A histidine set in a β-strand is the most distinctive residue of this site on a bacterial Rieske (2Fe-2S) protein, which is paired here with a nanobody. All structures and changes in binding are computed, not measured.

Target: MFSHTGKLMAGARKFKVCSESELAEGSVRTLKIFARQIAVYKIGGAIHAMDGLCKHMNAPLATTGKIKGTKLICSWHGWEYDILTGECLNHSGIALRHYPVIIENGEIFVEFELNT

Starting nanobody: QVQLVESGGGSVQAGGSLRLSCAASGSTIINYLMGWYRQAPGKQRELVAAIYPSGNTVYADFVKGRFTISRDNAKNTVYLQMNSLKPEDTAVYYCKAVLMDVRYNVPLEKYWGQGTQVTVSS

In silico complex, binder last:
């Protein structure tokens, strides 16, 4: 849902996650927006925001998933995701969507469009 | 648009070392997240190591300090130094380049190399 030019889509909003200092390396936070969930991780010093529900059966990945090195593993049915890119490792053509991450004054925000 | 060519694979006895190279062309890799993946017969392709444009690195748990990823932006090349090799490391090793949006940390483009075989005998 991110435009090619980097410009936010109409209706996109910025949602605060936490301060940078509050998100430790290898840890995860959940951002809930109505029925949607976004998982926010710090890996290799970089902050990634991706779909928080497993593409198989909507398992909440931040609470029921395991970060094992470079994999995000859904505990329900063993779907595995490349934690850096969101690509599913054991089901081709499937990926967790990334969301834009904005860091302002040491605070982490995620941009998300509610009407898509 | 980015082409990746791996080299440096081959056969080595357990405990030995190999250095893999991934030469990129078509674009500079300075703003790419570069990674090494491997795939053994009958297994899923798995990430071995990755290096961000910042130089920060990420390693799979099975690496356990035996491998080191590095980049040389002047040569447009990424390396994987593989030490203390085990028969379990036998696989085809692939280079991957991921263009990241620097401001928003979103993957934009992904490219794969054709792979280089590593065989570790006991």
């Amino acid at each position: 849902m991110f435009s090619h030019t980097g410009k936010l889509m109409a209706g996109a909003r910025k949602f605060k996650v936490c301060s940078e200092s509050e998100l430790a390396e290898g840890s995860v936070r959940t951002l809930k927006i109505f029925a949607r969930q976004i998982a926010v991780y710090k890996i290799g010093g970089a902050i990634h925001a991706m779909d928080g529900l497993c593409k198989h059966m909507n398992a909440p990945l931040a609470t029921t998933g395991k970060i094992k090195g470079t994999k995000l593993i859904c505990s329900w049915h063993g779907w595995e995701y490349d934690i850096l890119t969101g690509e599913c490792l054991n089901h081709s053509g499937i990926a967790l969507r990334h969301y834009p991450v904005i860091i302002e004054n040491g605070e982490i925000f995620v941009e998300f469009e509610l009407n898509t | 648009q980015v082409q990746l060519v791996e080299s440096g694979g081959g056969s080595v006895q357990a405990g030995g070392s190999l250095r893999l190279s991934c030469a990129a062309s078509g674009s500079t890799i300075i703003n790419y997240l570069m990674g090494w993946y491997r795939q053994a017969p009958g297994k899923q392709r798995e990430l071995v190591a990755a290096i961000y444009p910042s130089g920060n690195t990420v390693y799979a748990d099975f690496v356990k300090g035996r491998f080191t990823i590095s980049r040389d932006n002047a040569k447009n090349t990424v390396y994987l130094q593989m030490n203390s090799l085990k028969p379990e490391d036998t696989a085809v090793y692939y280079c991957k380049a991921v263009l990241m949006d620097v401001r928003y940390n979103v993957p934009l483009e992904k490219y794969w190399g054709q792979g280089t075989q590593v065989t570790v005998s006991s």

Numbering runs sequentially along each chain and follows no antibody scheme. All mutations are in the nanobody, and each round builds on the best design so far, the incumbent.

## Round 1

With Tyr104Arg+Asn105Ser, the modelled complex seems far more loosely bound. In the starting CDR3, Tyr104 lies against target Pro100 and Ile102, while Asn105 hydrogen-bonds to target His48 and the Ile47 backbone. The variant has no reliable pose, perhaps because two neighbouring anchors change at once.

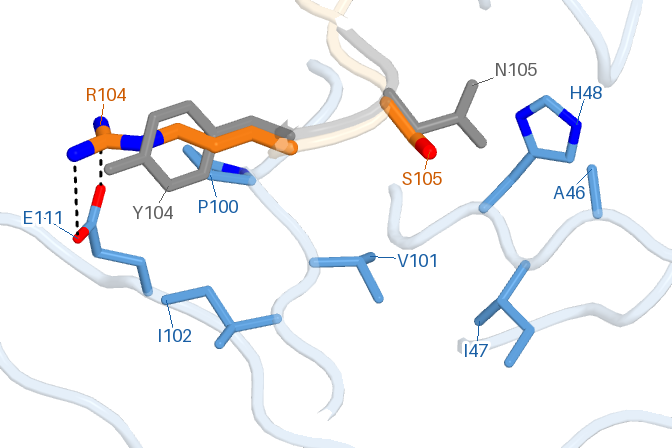
Tyr104Arg+Asn105Ser near target His48, Pro100 and Ile102, with old side chains gray, new ones orange and target residues blue. Only one of the repeated predictions is pictured each time, with dashes for its possible hydrogen bonds; the description keeps to bonds found in a majority of the models.

## Round 2

The Asn56Met+Asp101Gly+Asn105Ser variant is predicted to bind much more strongly and becomes the incumbent. In CDR2, Met56 trades a hydrogen bond to the target Gly44 backbone for packing against that residue. Ser105 gives up both asparagine hydrogen bonds, and position 101 has no stable contact before or after.

The nanobody shifts, bringing framework Tyr37, Gln44 and Leu47 into new contacts with target Asp82, Cys88 and Leu84, respectively. This reseating may outweigh the lost bonds, although no single mutation can be credited.

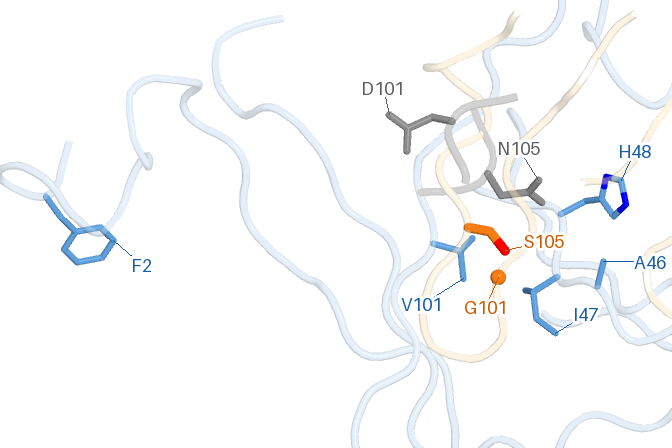
Asn105Ser and Asp101Gly, with target Ile47, His48 and Val101.

## Round 3

The binder bearing Tyr52Val+Lys96Arg is expected to stick far less well than the incumbent. Tyr52 of CDR2 covers target Ile43, Gly44, Ala46 and His48 and hydrogen-bonds to the histidine, whereas Lys96 only grazes target Thr85. No dependable pose emerges, plausibly because valine has neither the tyrosine's reach nor its hydroxyl.

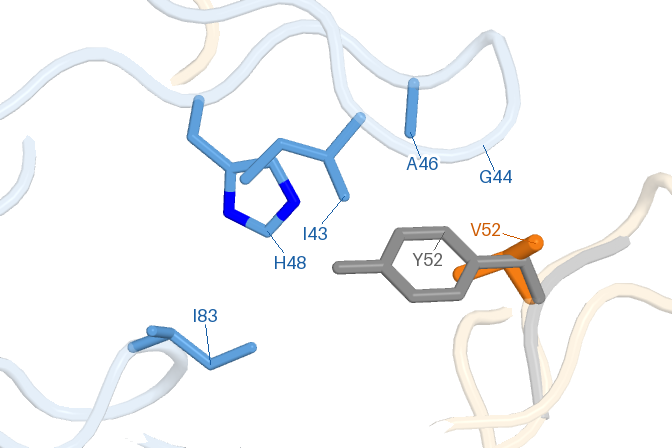
Tyr52Val overlaid on the incumbent's pose, with target Ile43, Ala46 and His48.

## Round 4

If Tyr52Ile+Val102Ser is introduced, predicted binding weakens sharply, and the nanobody again cannot be placed with confidence. Val102 only skims target Ile103, so suspicion falls on position 52, where a branched aliphatic group is a poor mimic of a flat, hydrogen-bonding ring.

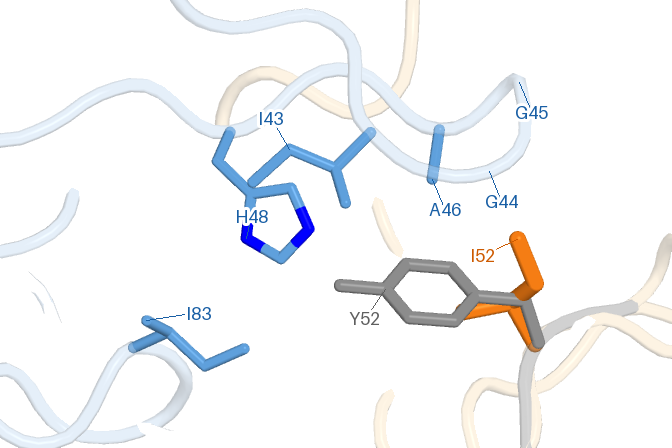
Tyr52Ile overlaid on the incumbent's pose, with target Ile43, Gly44 and His48.

## Round 5

In the Ser54Gly+Arg103Pro+Ser105Gly variant, the computed hold on the target is much weaker. Gly54 loses the serine's hydrogen bond to the target Gly44 backbone, and binder Gln44 loses its bond to target Cys88. Positions 103 and 105 remain in marginal contact, but proline and glycine may also change the shapes CDR3 prefers.

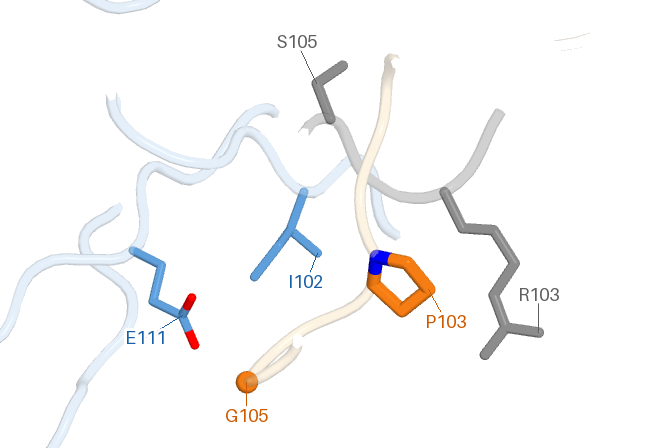
Arg103Pro and Ser105Gly by target Ile102 and Glu111, with the old binder overlaid on the new pose.

## Round 6

Ala50Met+Ser54Tyr+Pro107Trp, placed in the incumbent, seems unfavorable to predicted binding. Met50 extends a faint contact with target Leu84 into packing against both Ile83 and Leu84, but Tyr54 loses the bond to target Gly44. Trp107, like the proline, finds no stable partner, and the pose moves. Extra bulk apparently fails to repay the lost hydrogen bond.

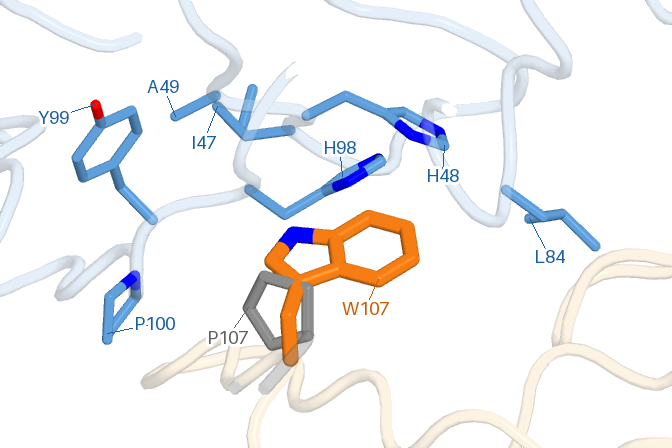
Pro107Trp, with target His48, His98, Tyr99 and Pro100.

## Round 7

With Val58Ile+Tyr104Arg, the modelled complex seems more tightly bound, and both mutations are carried forward. One extra carbon turns glancing contacts at position 58 into packing against target Gly69, Thr70 and Ile83. Tyr104 by now only brushes target Val101, while arginine forms a salt bridge with target Glu111. The same mutation featured in round 1, and the intervening shift may have made the tyrosine dispensable.

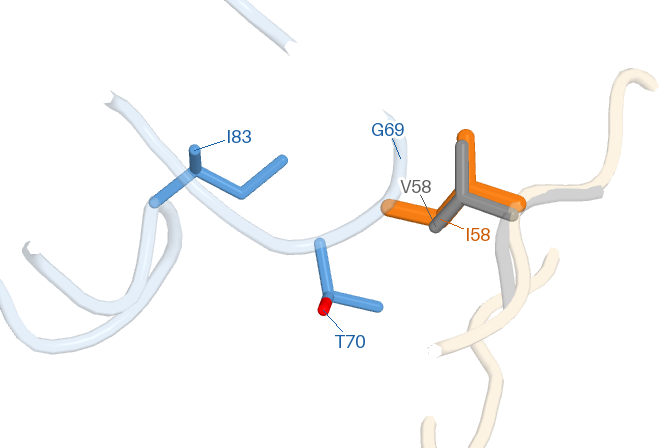
Val58Ile, with target Gly69, Thr70 and Ile83.

## Round 8

The Pro53Val+Leu108Asp+Lys110Pro variant probably binds more strongly, according to the prediction, and takes over as incumbent. Leu108 scarcely reaches target His98, whereas Asp108 rests against target His4, a polar partner suited to a carboxylate. Positions 53 and 110 have no lasting contact in either design, so any contribution from them is presumably through loop shape.

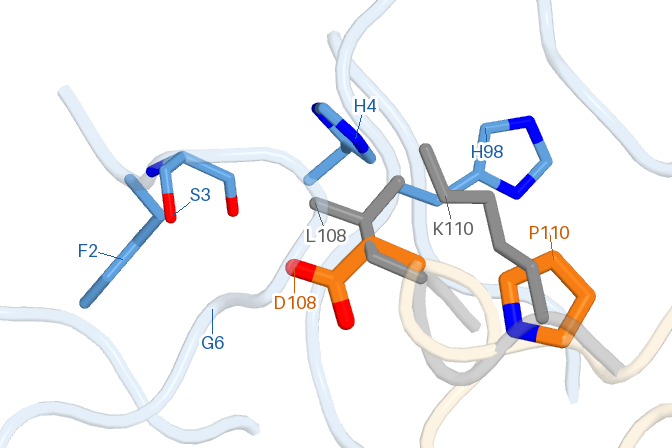
Leu108Asp and Lys110Pro, with target Phe2, His4 and His98.

## Round 9

The binder bearing Tyr52Trp+Met56Arg+Tyr59Phe is predicted to stick far less well than the incumbent. Trp52 still hydrogen-bonds to target His48 and adds contacts with target Leu84 and the Ile43 backbone, but stops packing against Ala46 and His48. Arg56 exchanges packing on target Ile43 for a salt bridge to Glu25, and position 59 stays peripheral. The new polar links may be worth less than the original close fit.

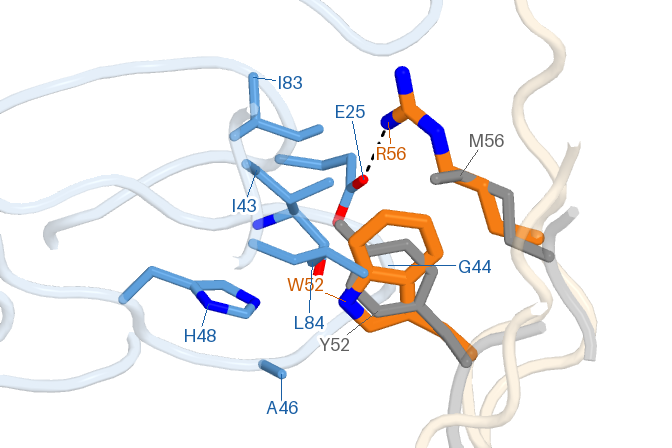
Tyr52Trp and Met56Arg, with target Glu25, Ile43, His48 and Leu84.

## Round 10

If Leu33Tyr+Arg103Asn is introduced, computed binding weakens greatly, leaving no credible pose. Leu33 of CDR1 sits against target Leu84, a hydrophobic pairing that a larger ring may crowd. Arg103 bonds to target Ile103 backbone to backbone, which asparagine could do in principle.

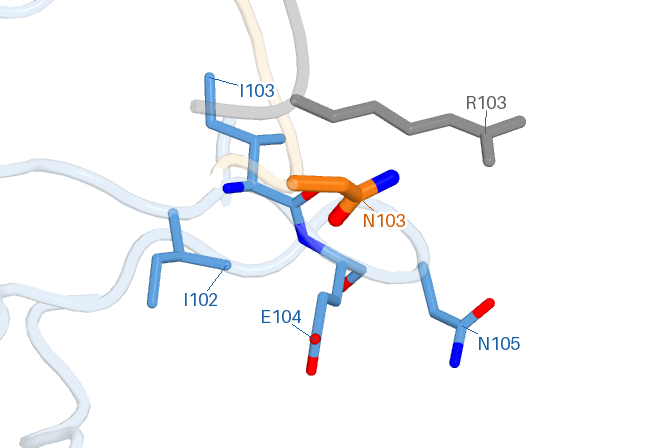
Arg103Asn overlaid on the incumbent's pose, with target Ile102 and Ile103.

## Round 11

In the Met56Asn+Arg104Tyr+Glu109Pro variant, the predicted hold is weaker. Two starting residues return: Asn56 keeps target Gly44 but loses Ile43, and Tyr104 meets target Gly6 in place of the Glu111 salt bridge. Pro109 drops the glutamate's contact with target Thr5. Each loss could contribute.

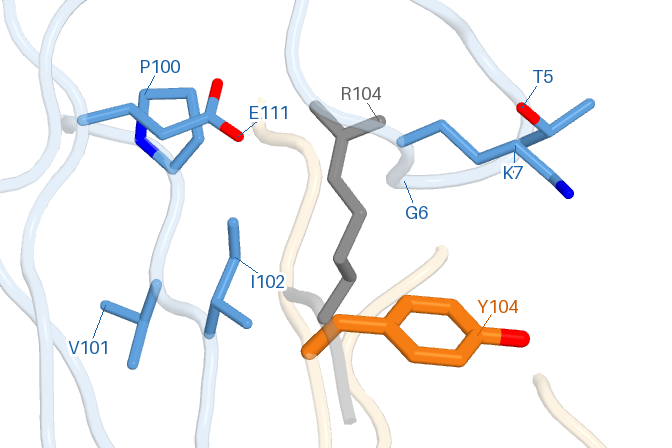
Arg104Tyr, with target Gly6, Val101 and Glu111.

## Round 12

Tyr59Ile+Ser105Leu+Asp108Pro appears unfavorable to modelled binding. Position 59 remains marginal, but Leu105 loses the serine's backbone hydrogen bond with target Val101, and Pro108 leaves target His4. Binder Pro107 also comes away from target His98 and Tyr99, suggesting that this stretch of CDR3 loosens as a unit.

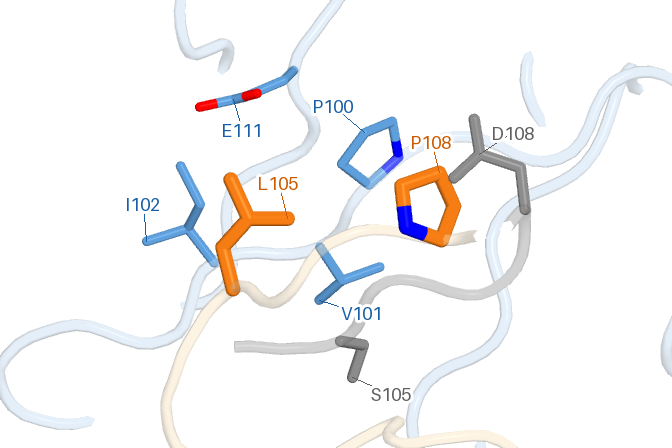
Ser105Leu and Asp108Pro by target Val101 and Ile102, with the old binder overlaid on the new pose.

## Round 13

With Tyr52Phe+Arg104Ser+Ser105Ile, the predicted complex seems much more loosely bound. Phe52, lacking the hydroxyl, keeps target Ile43, Gly44 and Ala46 but loses His48. Ser104 exchanges the salt bridge for a bond to the target Val101 backbone, and Ile105 leaves Val101 for target Ala46 and His48. The pose shifts, and these substitute contacts apparently cannot replace the polar anchors.

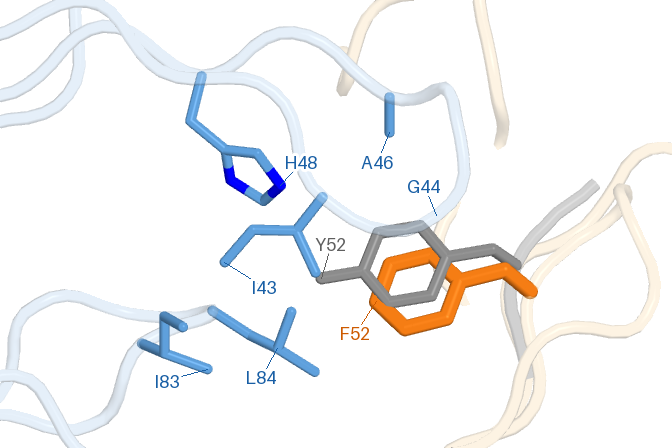
Tyr52Phe, with target Ile43, Ala46 and His48.

## Round 14

The Leu33Phe+Ser105Met variant is expected to bind far less strongly, and its placement is uncertain. Phenylalanine may crowd target Leu84, while methionine may unsettle the backbone pairing with target Val101. Both would be consistent with earlier enlargements at these positions.

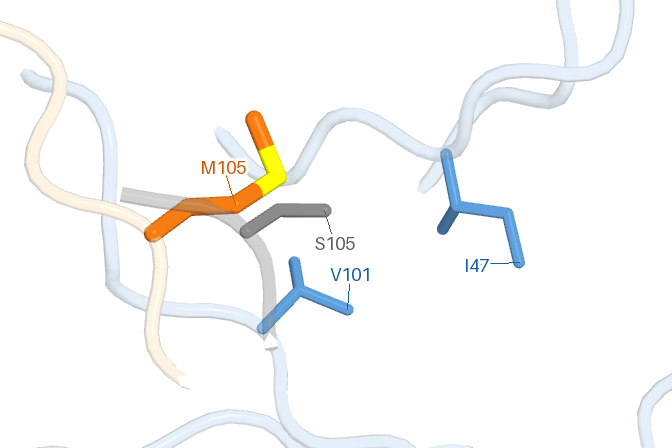
Ser105Met, with target Ile47 and Val101.

## Round 15

The binder bearing Leu33Phe+Tyr59Trp+Arg103Asn is computed to stick much less well than the incumbent. Tyr59 only grazes target Gly69 and Thr70, so the contacts with target Leu84 and Ile103 seem the likelier casualties. No trustworthy pose is found, as in both earlier rounds with an aromatic residue at position 33.

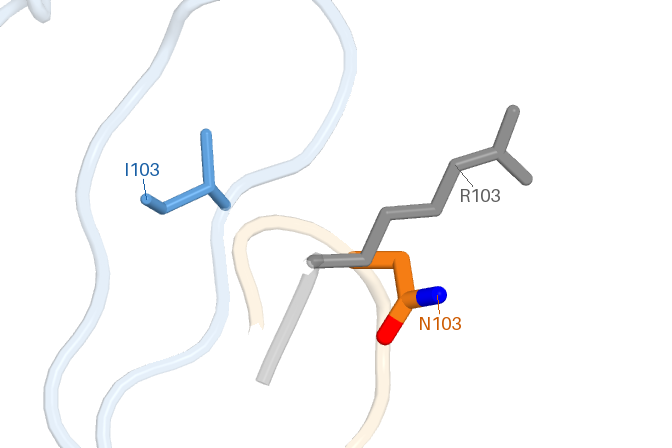
Arg103Asn overlaid on the incumbent's pose, with target Ile103.

## Round 16

If Ala50Leu+Arg104Ala+Asp108Ser is introduced, predicted binding falls steeply. Ala104 and Ser108 lose target Glu111 and His4, respectively. Leu50 reaches target Ile83, but binder Ile58 loses that same residue, so the added bulk may merely displace existing packing.

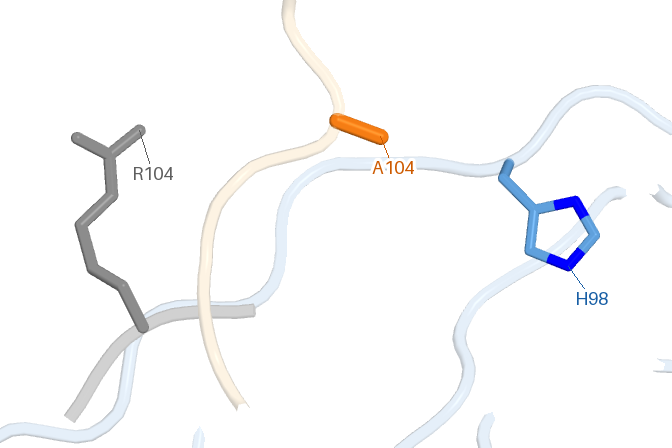
Arg104Ala and target His98, with the old binder overlaid on the new pose.

## Round 17

In the Tyr52Lys+Ile58Leu+Asp108Glu variant, the modelled hold is far weaker, with no well-defined pose. A flexible, charged lysine is unlikely to reproduce the ring's fit against target Ala46 and His48. The other mutations are conservative, but could disturb contacts with target Ile83 and His4.

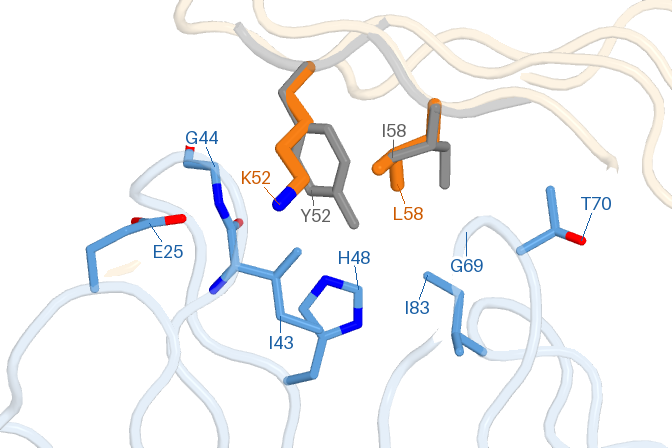
Tyr52Lys and Ile58Leu overlaid on the incumbent's pose, with target His48, Thr70 and Ile83.

## Round 18

Ile58Arg+Met100Glu+Asp108Glu seems strongly unfavorable to predicted binding and yields no reliable pose. Ile58 fits against target Gly69, Thr70 and Ile83, and Met100 against target His48. Placing charges at both packing positions is probably costly, and the longer Glu108 may also fit target His4 less well.

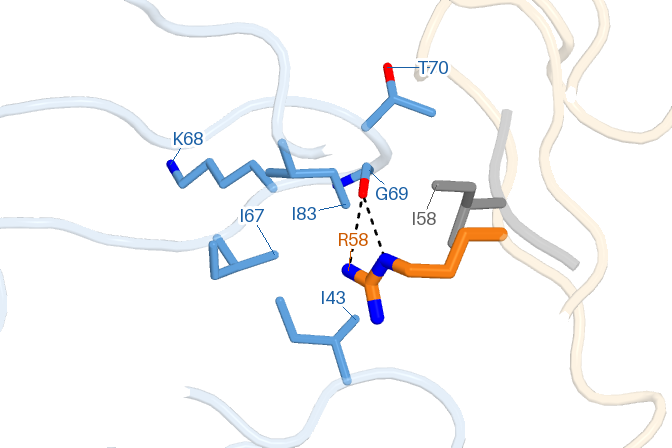
Ile58Arg, with target Gly69, Thr70 and Ile83.

## Round 19

With Arg104Lys+Glu109Pro, the computed complex seems more loosely bound. Lysine keeps the positive charge but not the bridge to target Glu111, perhaps because it lacks arginine's reach and broad guanidinium group. Pro109 again loses target Thr5, and the pose shifts, detaching binder Ser105 and Pro107 from their partners.

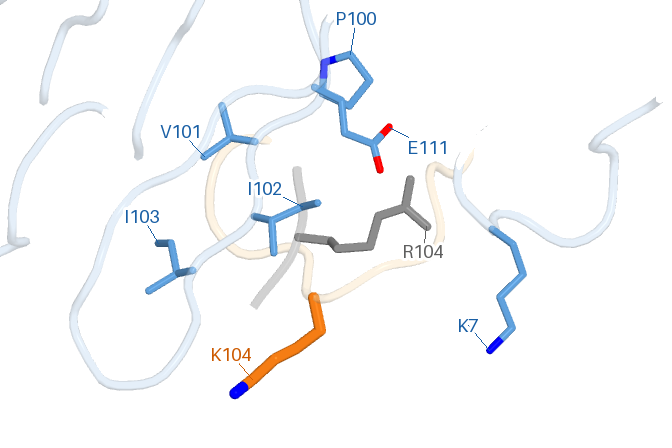
Arg104Lys, with target Ile103 and Glu111.

## The best design

The round 8 design is the overall best, with a confidently modelled interface and much stronger predicted binding than the start. It carries Pro53Val+Asn56Met+Val58Ile+Asp101Gly+Tyr104Arg+Asn105Ser+Leu108Asp+Lys110Pro.

Final nanobody: QVQLVESGGGSVQAGGSLRLSCAASGSTIINYLMGWYRQAPGKQRELVAAIYVSGMTIYADFVKGRFTISRDNAKNTVYLQMNSLKPEDTAVYYCKAVLMGVRRSVPDEPYWGQGTQVTVSS

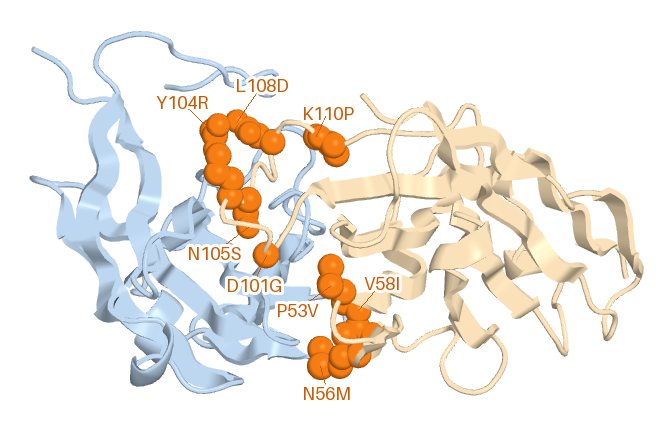
The final complex, with the target pale blue, the nanobody pale orange and side chains that differ from the start as orange spheres.

## What this target wants

Because mutations always come in groups, individual preferences are inferences. In CDR2, the predictions favor Tyr52, whose ring and hydroxyl together engage target Ile43, Gly44, Ala46 and His48. Beside it, they favor a small hydrogen-bond donor at 54, methionine at 56 and isoleucine at 58. Binder Leu33 and Leu47 suit target Leu84, while framework Tyr37, Gln44 and Asp61 add polar links to target Asp82, Cys88 and Lys68.

In CDR3, the predictions favor Met100 against target His48, Arg104 for target Glu111, and a flanking Arg103 and Ser105 whose backbones pair with target Ile103 and Val101. Pro107 lies against target His98 and Tyr99, and Asp108 and Glu109 meet target His4 and Thr5.

They weigh against replacing Tyr52 or shortening Arg104, and against aromatic rings at 33, bulk at 50 or 105, charges at 56, 58 or 100, and proline at 103, 108 or 109.